Mutating a nanobody against 6-carboxy-5,6,7,8-tetrahydropterin synthase

The starting design was a nanobody of 116 residues, modelled with all three CDR loops and part of its framework against a largely helical patch of the target, a 6-carboxy-5,6,7,8-tetrahydropterin synthase from the FCB group of bacteria. Every structure and every effect on binding described here was computed, and none was measured. Residues are numbered sequentially along each chain, without an antibody numbering scheme.

Target sequence, possibly one domain of the protein: MPRATVVRRAHFNAAHRLHNPARSDEWNRATFGPCNNPNYHGHNYEVELCVEGEISPDTGYVIDVGILRALFDEHVHALLDHRNLNLDVDWFQDRQSSVENIAVFIWEQLAPRIPSGRLAIVRLWETPRNYAEYRGG

Starting nanobody sequence: QVQLQESGGGLVQAGGSLRLSCVASGRISSTSMRVWFRQAPGKERKFVAAIYRGETYYAESVKGRFTISRDNAKNTVHLQMNSLKPEDTAVYYCHSSPPGSPEPYWGKGTQVTVSS

Structure prediction before any mutation:
């Protein structure tokens, strides 16, 4: 059976601040720079969801991309979009809201819910130039 | 808070029909995705069908034979299973989760047995 990776792009908009309360203000400003501004800042996040699996001989699909869209909408977009990640999202109360950790969050919401194939990569752009990939490990 | 209860399973001859129901209690939104999975003995749990808002999705092995539907007034999802085959024999599980939950909620399952 041939195998493929299907990629669906999605997006959400959110605000955040990078700050470690266990460290000094000097350490935080030096470490996070402008991302430590106490007034928060926002990004237009772009996401690629990569699902790997066998190509069905009956449909030609690895996964129905409509299902993947619906899962992202319900489990990621509804929780993150137009939110302050620090203040509105419980998962980030004890974790930095870095692009890396946001990719982990997205993985944790979607990977156990993929009904066909498996989630192989979450790729997340925080800006057009910067992204992180998470592969579950 | 969220609980899922399946019903309607049983023993049926090949070619027959069954209608499964999944009643949800708690805070399941009428727009939340509801999913049927099934698990044959010694096998992995496999996707059967899903409904999300008005959209329906089916596994290839059941497409054309099974129909998923939702009655939002009763907070109930149904799986109409026609033209049943012995390979449809499995425990059928209803599945849903509120947004932000680290794990989905599962019902206890209902046994479907299709005899030849």
């Amino acid at each position: 059976m041939p195998r493929a990776t299907v990629v669906r792009r999605a997006h959400f908009n959110a605000a955040h601040r990078l700050h470690n309360p266990a460290r000094s203000d000097e350490w935080n400003r030096a470490t996070f720079g402008p991302c430590n501004n106490p007034n928060y800042h926002g990004h237009n996040y772009e996401v690629e969801l990569c699902v790997e699996g066998e190509i069905s001989p009956d449909t030609g699909y690895v996964i129905d991309v409509g299902i993947l869209r619906a899962l992202f909408d319900e489990h990621v977009h509804a929780l993150l979009d137009h939110r302050n990640l620090n203040l509105d999202v419980d998962w980030f109360q004890d974790r930095q809201s870095s692009v890396e950790n946001i990719a982990v969050f997205i993985w944790e919401q979607l990977a156990p819910r993929i009904p066909s194939g498996r989630l192989a990569i979450v790729r997340l752009w925080e800006t057009p130039r910067n992204y992180a990939e998470y592969r579950g490990g | 808070q969220v609980q899922l209860q399946e019903s309607g399973g049983g023993l049926v001859q090949a070619g027959g029909s069954l209608r499964l129901s999944c009643v949800a209690s708690g805070r399941i939104s009428s727009t939340s995705m509801r999913v049927w999975f099934r698990q044959a003995p010694g096998k992995e749990r496999k996707f059967v069908a899903a409904i999300y808002r008005g959209e329906t999705y089916y596994a290839e092995s059941v497409k054309g034979r099974f129909t998923i539907s939702r009655d939002n007034a009763k907070n109930t999802v149904h799986l109409q299973m026609n033209s049943l085959k012995p390979e449809d024999t499995a425990v059928y599980y209803c599945h849903s989760s509120p947004p932000g939950s680290p794990e989905p909620y599962w019902g206890k399952g209902t046994q479907v047995t299709v005899s030849s």

CDR2 lay along a target helix. There the binder's Y57 rested on target D64, G66 and I67, its Y52 covered target A70, D73 and E74, and its E55 and R53 formed salt bridges with target R69 and D73, respectively. In CDR1, S32 and the backbone of M33 hydrogen-bonded to target E74, while the M33 side chain lay against target A70 and L71.

In CDR3, P99 sat on target E74 and L79, and both S97 and the backbone of S101 hydrogen-bonded to target R113. From the framework, F47 met target I67 and P115, and E60 touched target T59, close to the like charge of target D58. A script chose the mutations, all in the binder, and made each variant from the best design so far.

Variant 1. Y to L at position 52 was combined with S to Q at position 101. The tyrosine had covered target A70, D73 and E74 and hydrogen-bonded to D73, and the serine's backbone had bonded to target R113. Predicted affinity was lower than for the starting design, and the complex could not be modelled with confidence. Leucine has neither a ring nor a hydroxyl, which may have mattered, but the two effects could not be separated.

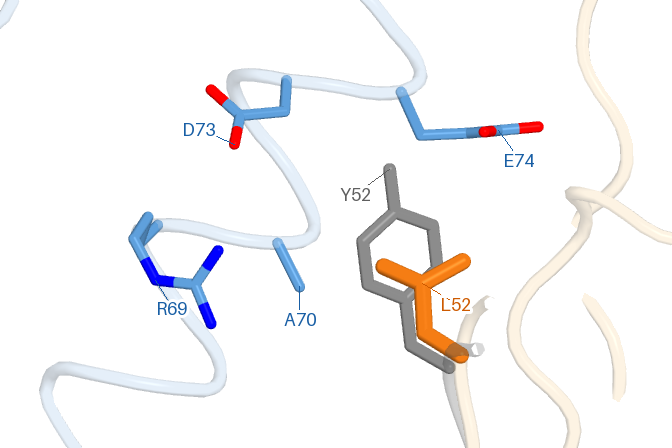
Y to L at position 52 beside target R69, A70, D73 and E74, with the old side chain gray, the new one orange and the target's residues blue. Here and below, any dashes link polar atoms that lie close in one sampled model; the text follows the consensus of the predictions, so the two can differ.

Variant 2. Y to H at position 52 came with G to S at position 100. The first replaced the ring lying over target A70, D73 and E74, and the second a CDR3 glycine that only grazed target L79. The pair lowered predicted affinity and gave no reliable pose. Histidine is shorter and more polar than tyrosine and may have fitted the helix less well, though losing a flexible glycine could also have strained CDR3.

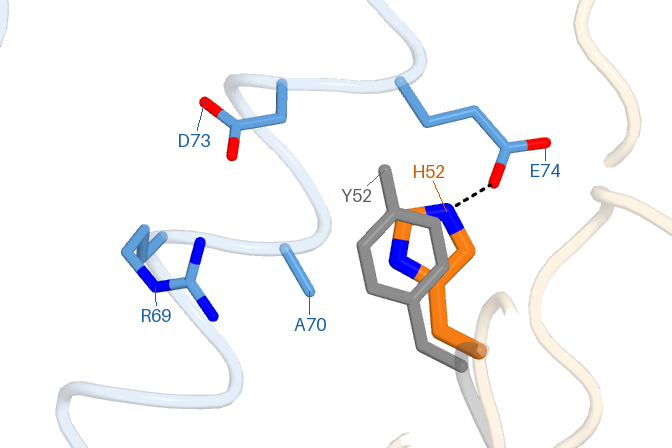
Y to H at position 52, with target R69, A70, D73 and E74.

Variant 3. The mutations were S to E at position 32 and M to K at position 33. Both CDR1 residues had hydrogen-bonded to target E74, and the methionine had also nestled against target A70 and L71. Predicted affinity fell, with the binder's placement left uncertain. A glutamate next to an acidic residue and a lysine on a nonpolar patch were both plausible liabilities. The starting design was retained.

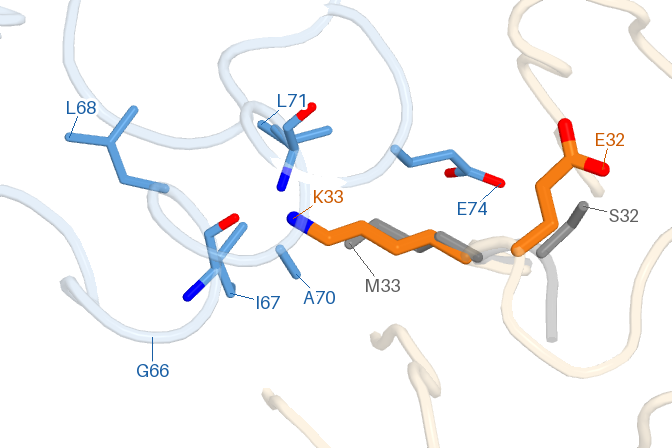
S to E at position 32 and M to K at position 33, overlaid on the earlier design's pose near target I67, A70, L71 and E74.

Variant 4. In CDR2, G to T at position 54 was paired with Y to F at position 57. The glycine had made no lasting contact with the target. The tyrosine had lain on target D64, G66 and I67 and hydrogen-bonded to the backbone of G66. Predicted affinity was higher, and both mutations were carried forward. F57 gave up the hydrogen bond and target D64, but stayed on G66 and I67 and reached A70. A ring without a hydroxyl may have suited this nonpolar stretch better. T54 stayed clear of the target, although an effect on loop shape could not be excluded.

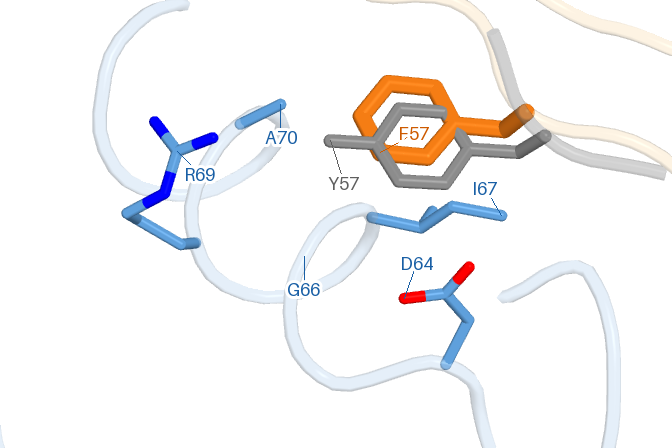
Y to F at position 57, with target D64, G66, I67, R69 and A70.

Variant 5. The sole mutation was P to L at position 104, a CDR3 site that had no consistent contact with the target. It raised predicted affinity, making this the best design so far. L104 lay against target R113, while the binder's M33 gained target I67 and its P99 gained target H75. Although arginine is charged, its carbon chain and flat end offer a surface for a leucine to rest on. Removing the proline may also have let the loop settle closer.

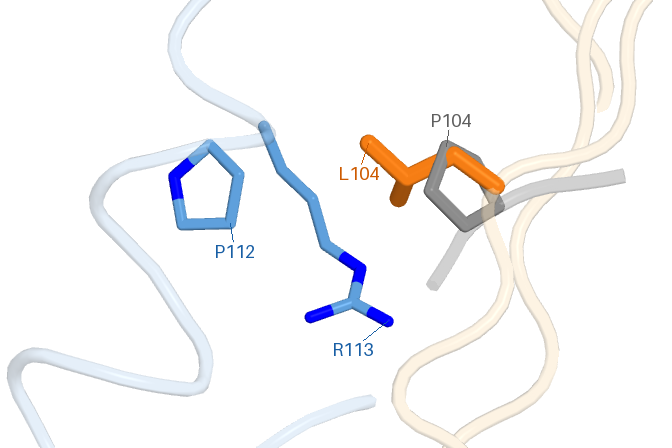
P to L at position 104, with target P112 and R113.

Variant 6. This variant carried Y to R at position 52 and S to E at position 97. The tyrosine had bonded to target D73 while covering A70 and E74, and the serine had touched and hydrogen-bonded to target R113. Predicted affinity was much lower, and no dependable pose emerged. Each new side chain was opposite in charge to a nearby target residue, but that pairing may not have made up for poorer shape and the cost of stripping water from charged groups.

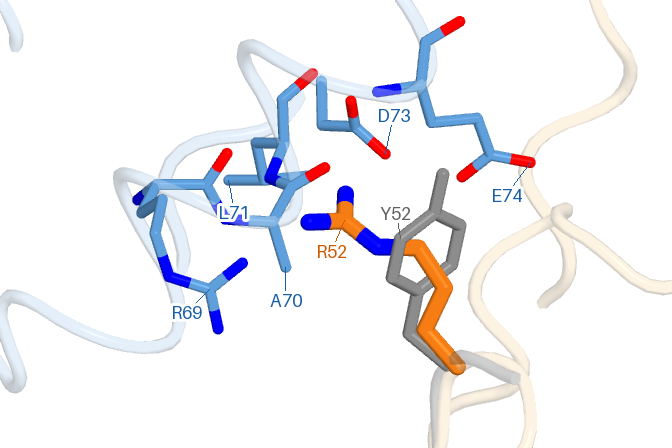
Y to R at position 52, overlaid on the earlier design's pose beside target R69, A70, D73 and E74.

Variant 7. F to M at position 57 replaced the ring resting on target G66, I67 and A70. The result was a large drop in predicted affinity, with no trustworthy model of the complex. Methionine is also hydrophobic, so that property alone seemed insufficient. Glycine and alanine leave a flat area on a helix, which a rigid ring, whether tyrosine or phenylalanine, probably covered better than a flexible chain.

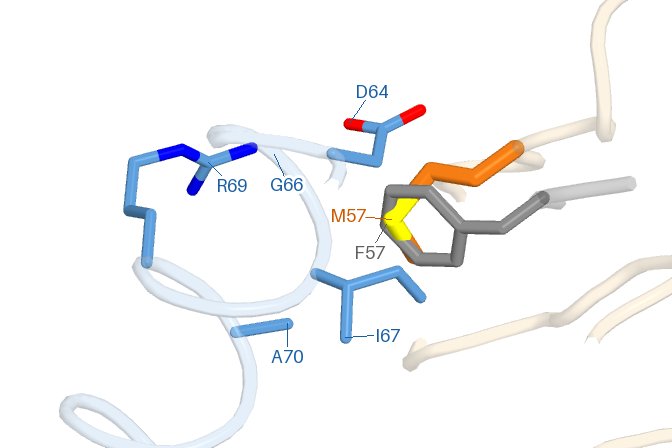
F to M at position 57, with target D64, G66, I67, R69 and A70.

Variant 8. Y to W at position 52 accompanied S to V at position 97. The old side chains had hydrogen-bonded to target D73 and R113, respectively. Predicted affinity fell sharply, and the pose was again in doubt. Tryptophan is bulkier than tyrosine and places its hydrogen-bond donor differently, while valine's side chain cannot hydrogen-bond at all. Either could have been responsible.

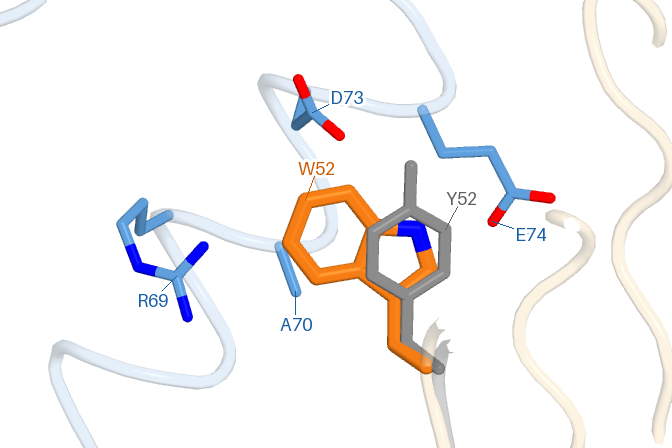
Y to W at position 52, overlaid on the earlier design's pose beside target R69, A70, D73 and E74.

Variant 9. Y to T at position 52 and E to S at position 55 altered the ring over target A70, D73 and E74 and the salt-bridge partner of target R69. Together they gave much lower predicted affinity. T52 reached only target A70, and S55 made no stable contact. The binder's M33 also lost target I67 and A70, and its F57 lost A70. The shorter side chains apparently could not span the gap, and the neighboring packing loosened as well.

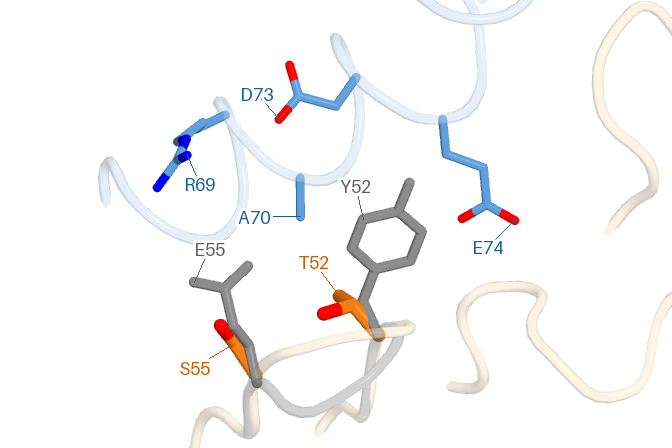
Y to T at position 52 and E to S at position 55, with target R69, A70, D73 and E74.

Variant 10. Here E to W at position 55 was joined by L to Y at position 104. The glutamate had paired with target R69, and the leucine had leaned on target R113. Predicted affinity was far lower, and the binder could not be placed reliably. Aromatic rings can stack on arginine, but these may have been too bulky, and tryptophan could not supply the charge for a salt bridge.

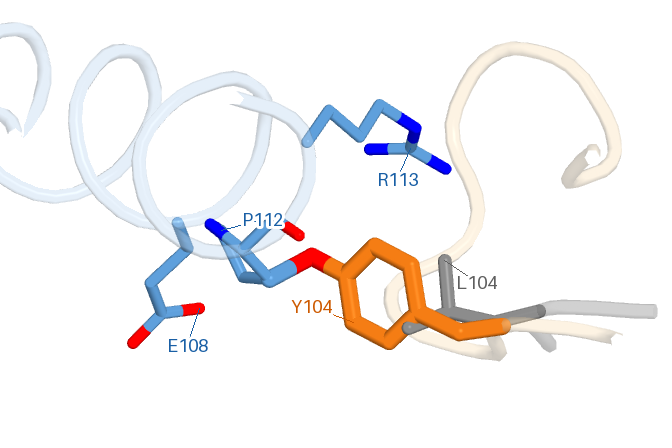
L to Y at position 104, with target E108, P112 and R113.

Variant 11. CDR3 received P to G at position 99 and L to N at position 104. The proline had sat against target E74 and H75, and the leucine against target R113. A steep fall in predicted affinity followed. G99 made a backbone hydrogen bond to target E74 in place of the packing, and N104 only brushed R113. The new bond probably did not offset the lost nonpolar surface, and glycine may have made the loop floppier.

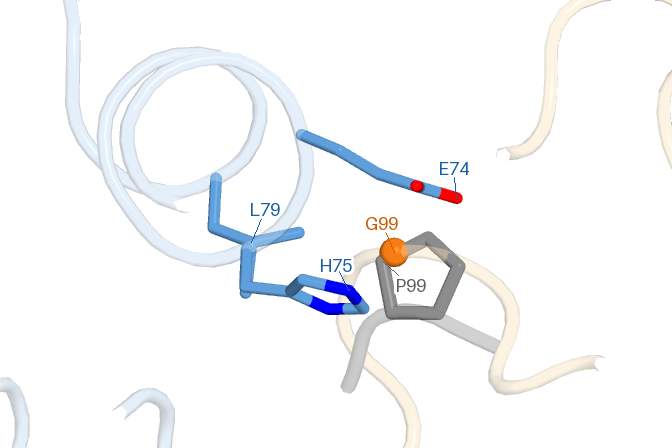
P to G at position 99, with target E74, H75 and L79.

Variant 12. Y to N at position 52 was made alone, changing the residue that covered target A70, D73 and E74. Predicted affinity dropped greatly. N52 made only glancing contact with target A70 and E74 and no bond to D73, and the binder's S32 lost its hydrogen bond to E74. Being polar was evidently not enough without the tyrosine's reach and breadth.

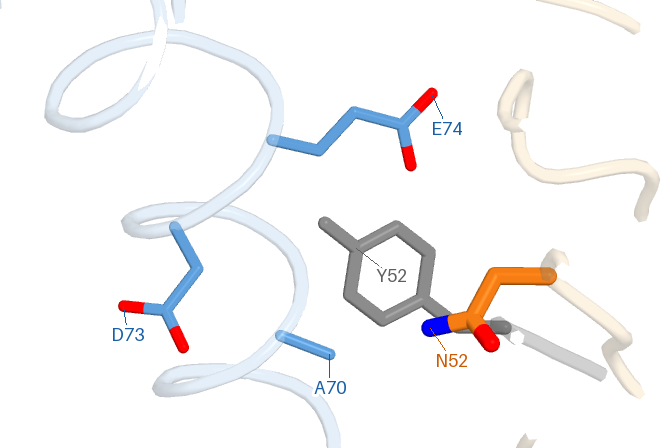
Y to N at position 52, with target A70, D73 and E74.

Variant 13. Y to R at position 52 returned, now with S97 unchanged, replacing the tyrosine bonded to target D73. Predicted affinity was much lower, with no convincing pose. The arginine was therefore enough by itself to cause a large predicted loss. Despite the acidic target residues D73 and E74, the site seemed to depend more on a fitted ring than on a positive charge.

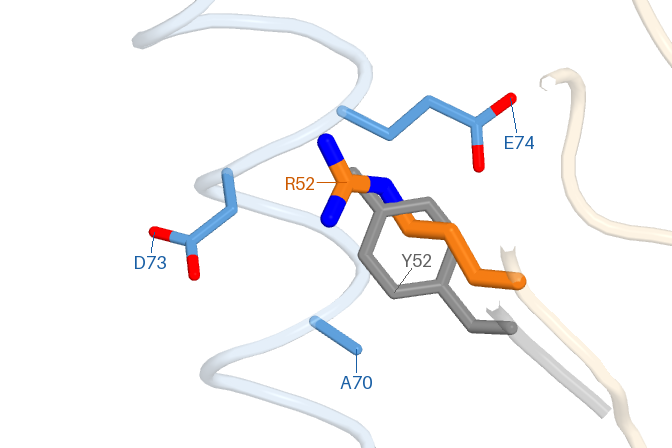
Y to R at position 52, with target A70, D73 and E74.

Variant 14. S to N at position 32 was combined with P to L at position 98. The serine had hydrogen-bonded to target E74, and the proline had lightly touched target H75 and R113. Predicted affinity rose, and this became the best design so far. N32 kept the bond to target E74, and L98 remained at the fringe of H75 and R113. These contacts did not explain the gain, and neither mutation was tested alone.

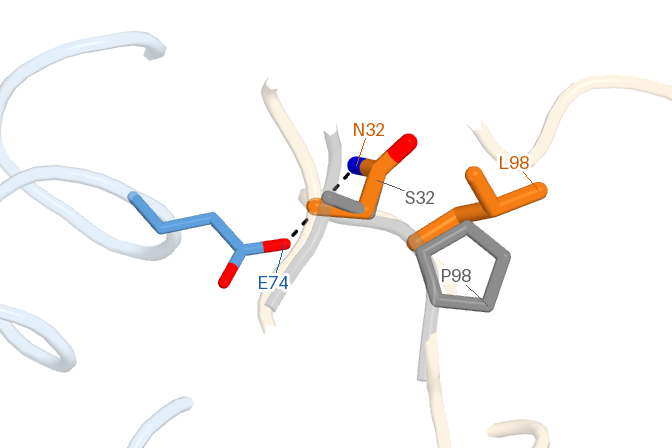
S to N at position 32 and P to L at position 98, with target E74.

Variant 15. The mutations were S to Q at position 97 and S to Y at position 101. Both serines had hydrogen-bonded to target R113, the latter through its backbone. Predicted affinity came out far lower. Q97 kept a bond to R113 and lay against it, but Y101 lost the backbone bond and only skimmed target D90, Q109 and R113. The binder's L104 lost target R113, its M33 lost I67, and its Y52 no longer bonded to D73. Binder E60 gained hydrogen bonds to target S56 and T59 but came near the like charge of D58. Such scattered changes suggested that the larger side chains had shifted the whole nanobody.

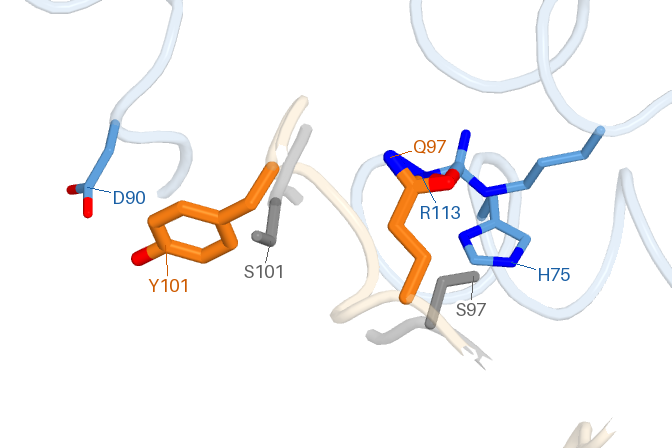
S to Q at position 97 and S to Y at position 101, with target H75, D90 and R113.

Variant 16. Y to L at position 52, this time alone, exchanged the ring on target A70, D73 and E74 for a branched aliphatic chain. It lowered predicted affinity substantially. L52 still met target A70 and E74, but not D73. The binder's R53 gained a salt bridge with target E74, while its M33 lost both A70 and the backbone bond to E74. The tyrosine thus appeared to support CDR1's contacts as well as making its own.

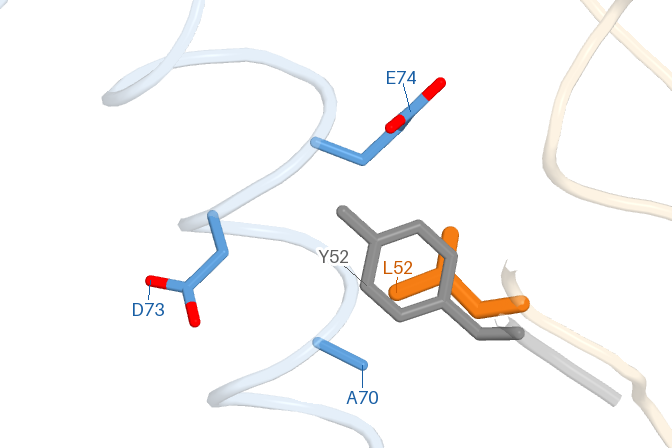
Y to L at position 52, with target A70, D73 and E74.

Variant 17. S to T at position 101 came with L to R at position 104. The serine's backbone had bonded to target R113, and the leucine had rested on the same residue. Predicted affinity was lower. T101 preserved the backbone bond, while R104 left R113 to lie against target P112 and hydrogen-bond to its backbone. Repulsion between the arginines may have contributed, though the threonine's effect was not isolated.

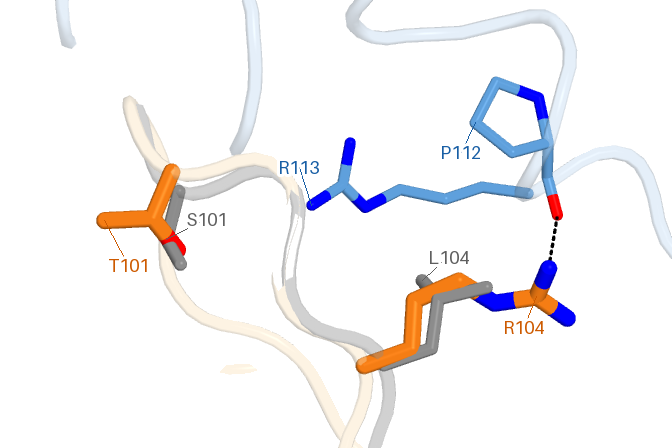
S to T at position 101 and L to R at position 104, with target P112 and R113.

The best design overall was variant 14, with a confidently modelled interface and much higher predicted affinity than the start. It carried S to N at position 32, G to T at position 54, Y to F at position 57, P to L at position 98 and P to L at position 104.

Final nanobody sequence: QVQLQESGGGLVQAGGSLRLSCVASGRISSTNMRVWFRQAPGKERKFVAAIYRTETFYAESVKGRFTISRDNAKNTVHLQMNSLKPEDTAVYYCHSSLPGSPELYWGKGTQVTVSS

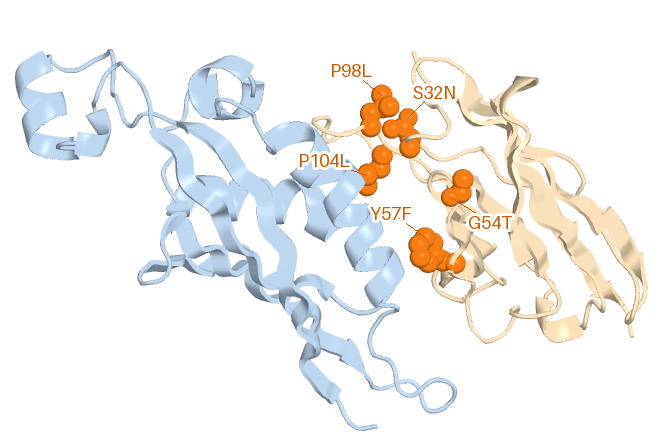
The whole final complex, with the target pale blue, the binder pale orange and the side chains that differ from the start as orange spheres.

Against this target, the predictions favored nonpolar cover for the helix face at G66, I67, A70 and L71, supplied by a flat ring at binder position 57, by M33 and by framework F47. They most consistently favored tyrosine at position 52, lying across target A70 and E74 and bonding to D73. Every variant that replaced it had lower predicted affinity, with N, R and L each tested alone. Around this core, the best model kept a neutral hydrogen-bond donor at position 32 for target E74, a glutamate at 55 for target R69, and a proline at 99 against target E74, H75 and L79.

At target R113, the predictions favored leucine at binder position 104, the one gain traced to a single mutation, alongside hydrogen bonds from the small S97 and the backbone of S101. On the weaker evidence of paired mutations, they argued against charges at positions 32 and 33, larger residues at 97 and 101, and Y, N or R at 104. More broadly, they disfavored giving up a well-fitted ring or close nonpolar packing for a flexible chain, an opposite charge or an extra hydrogen bond.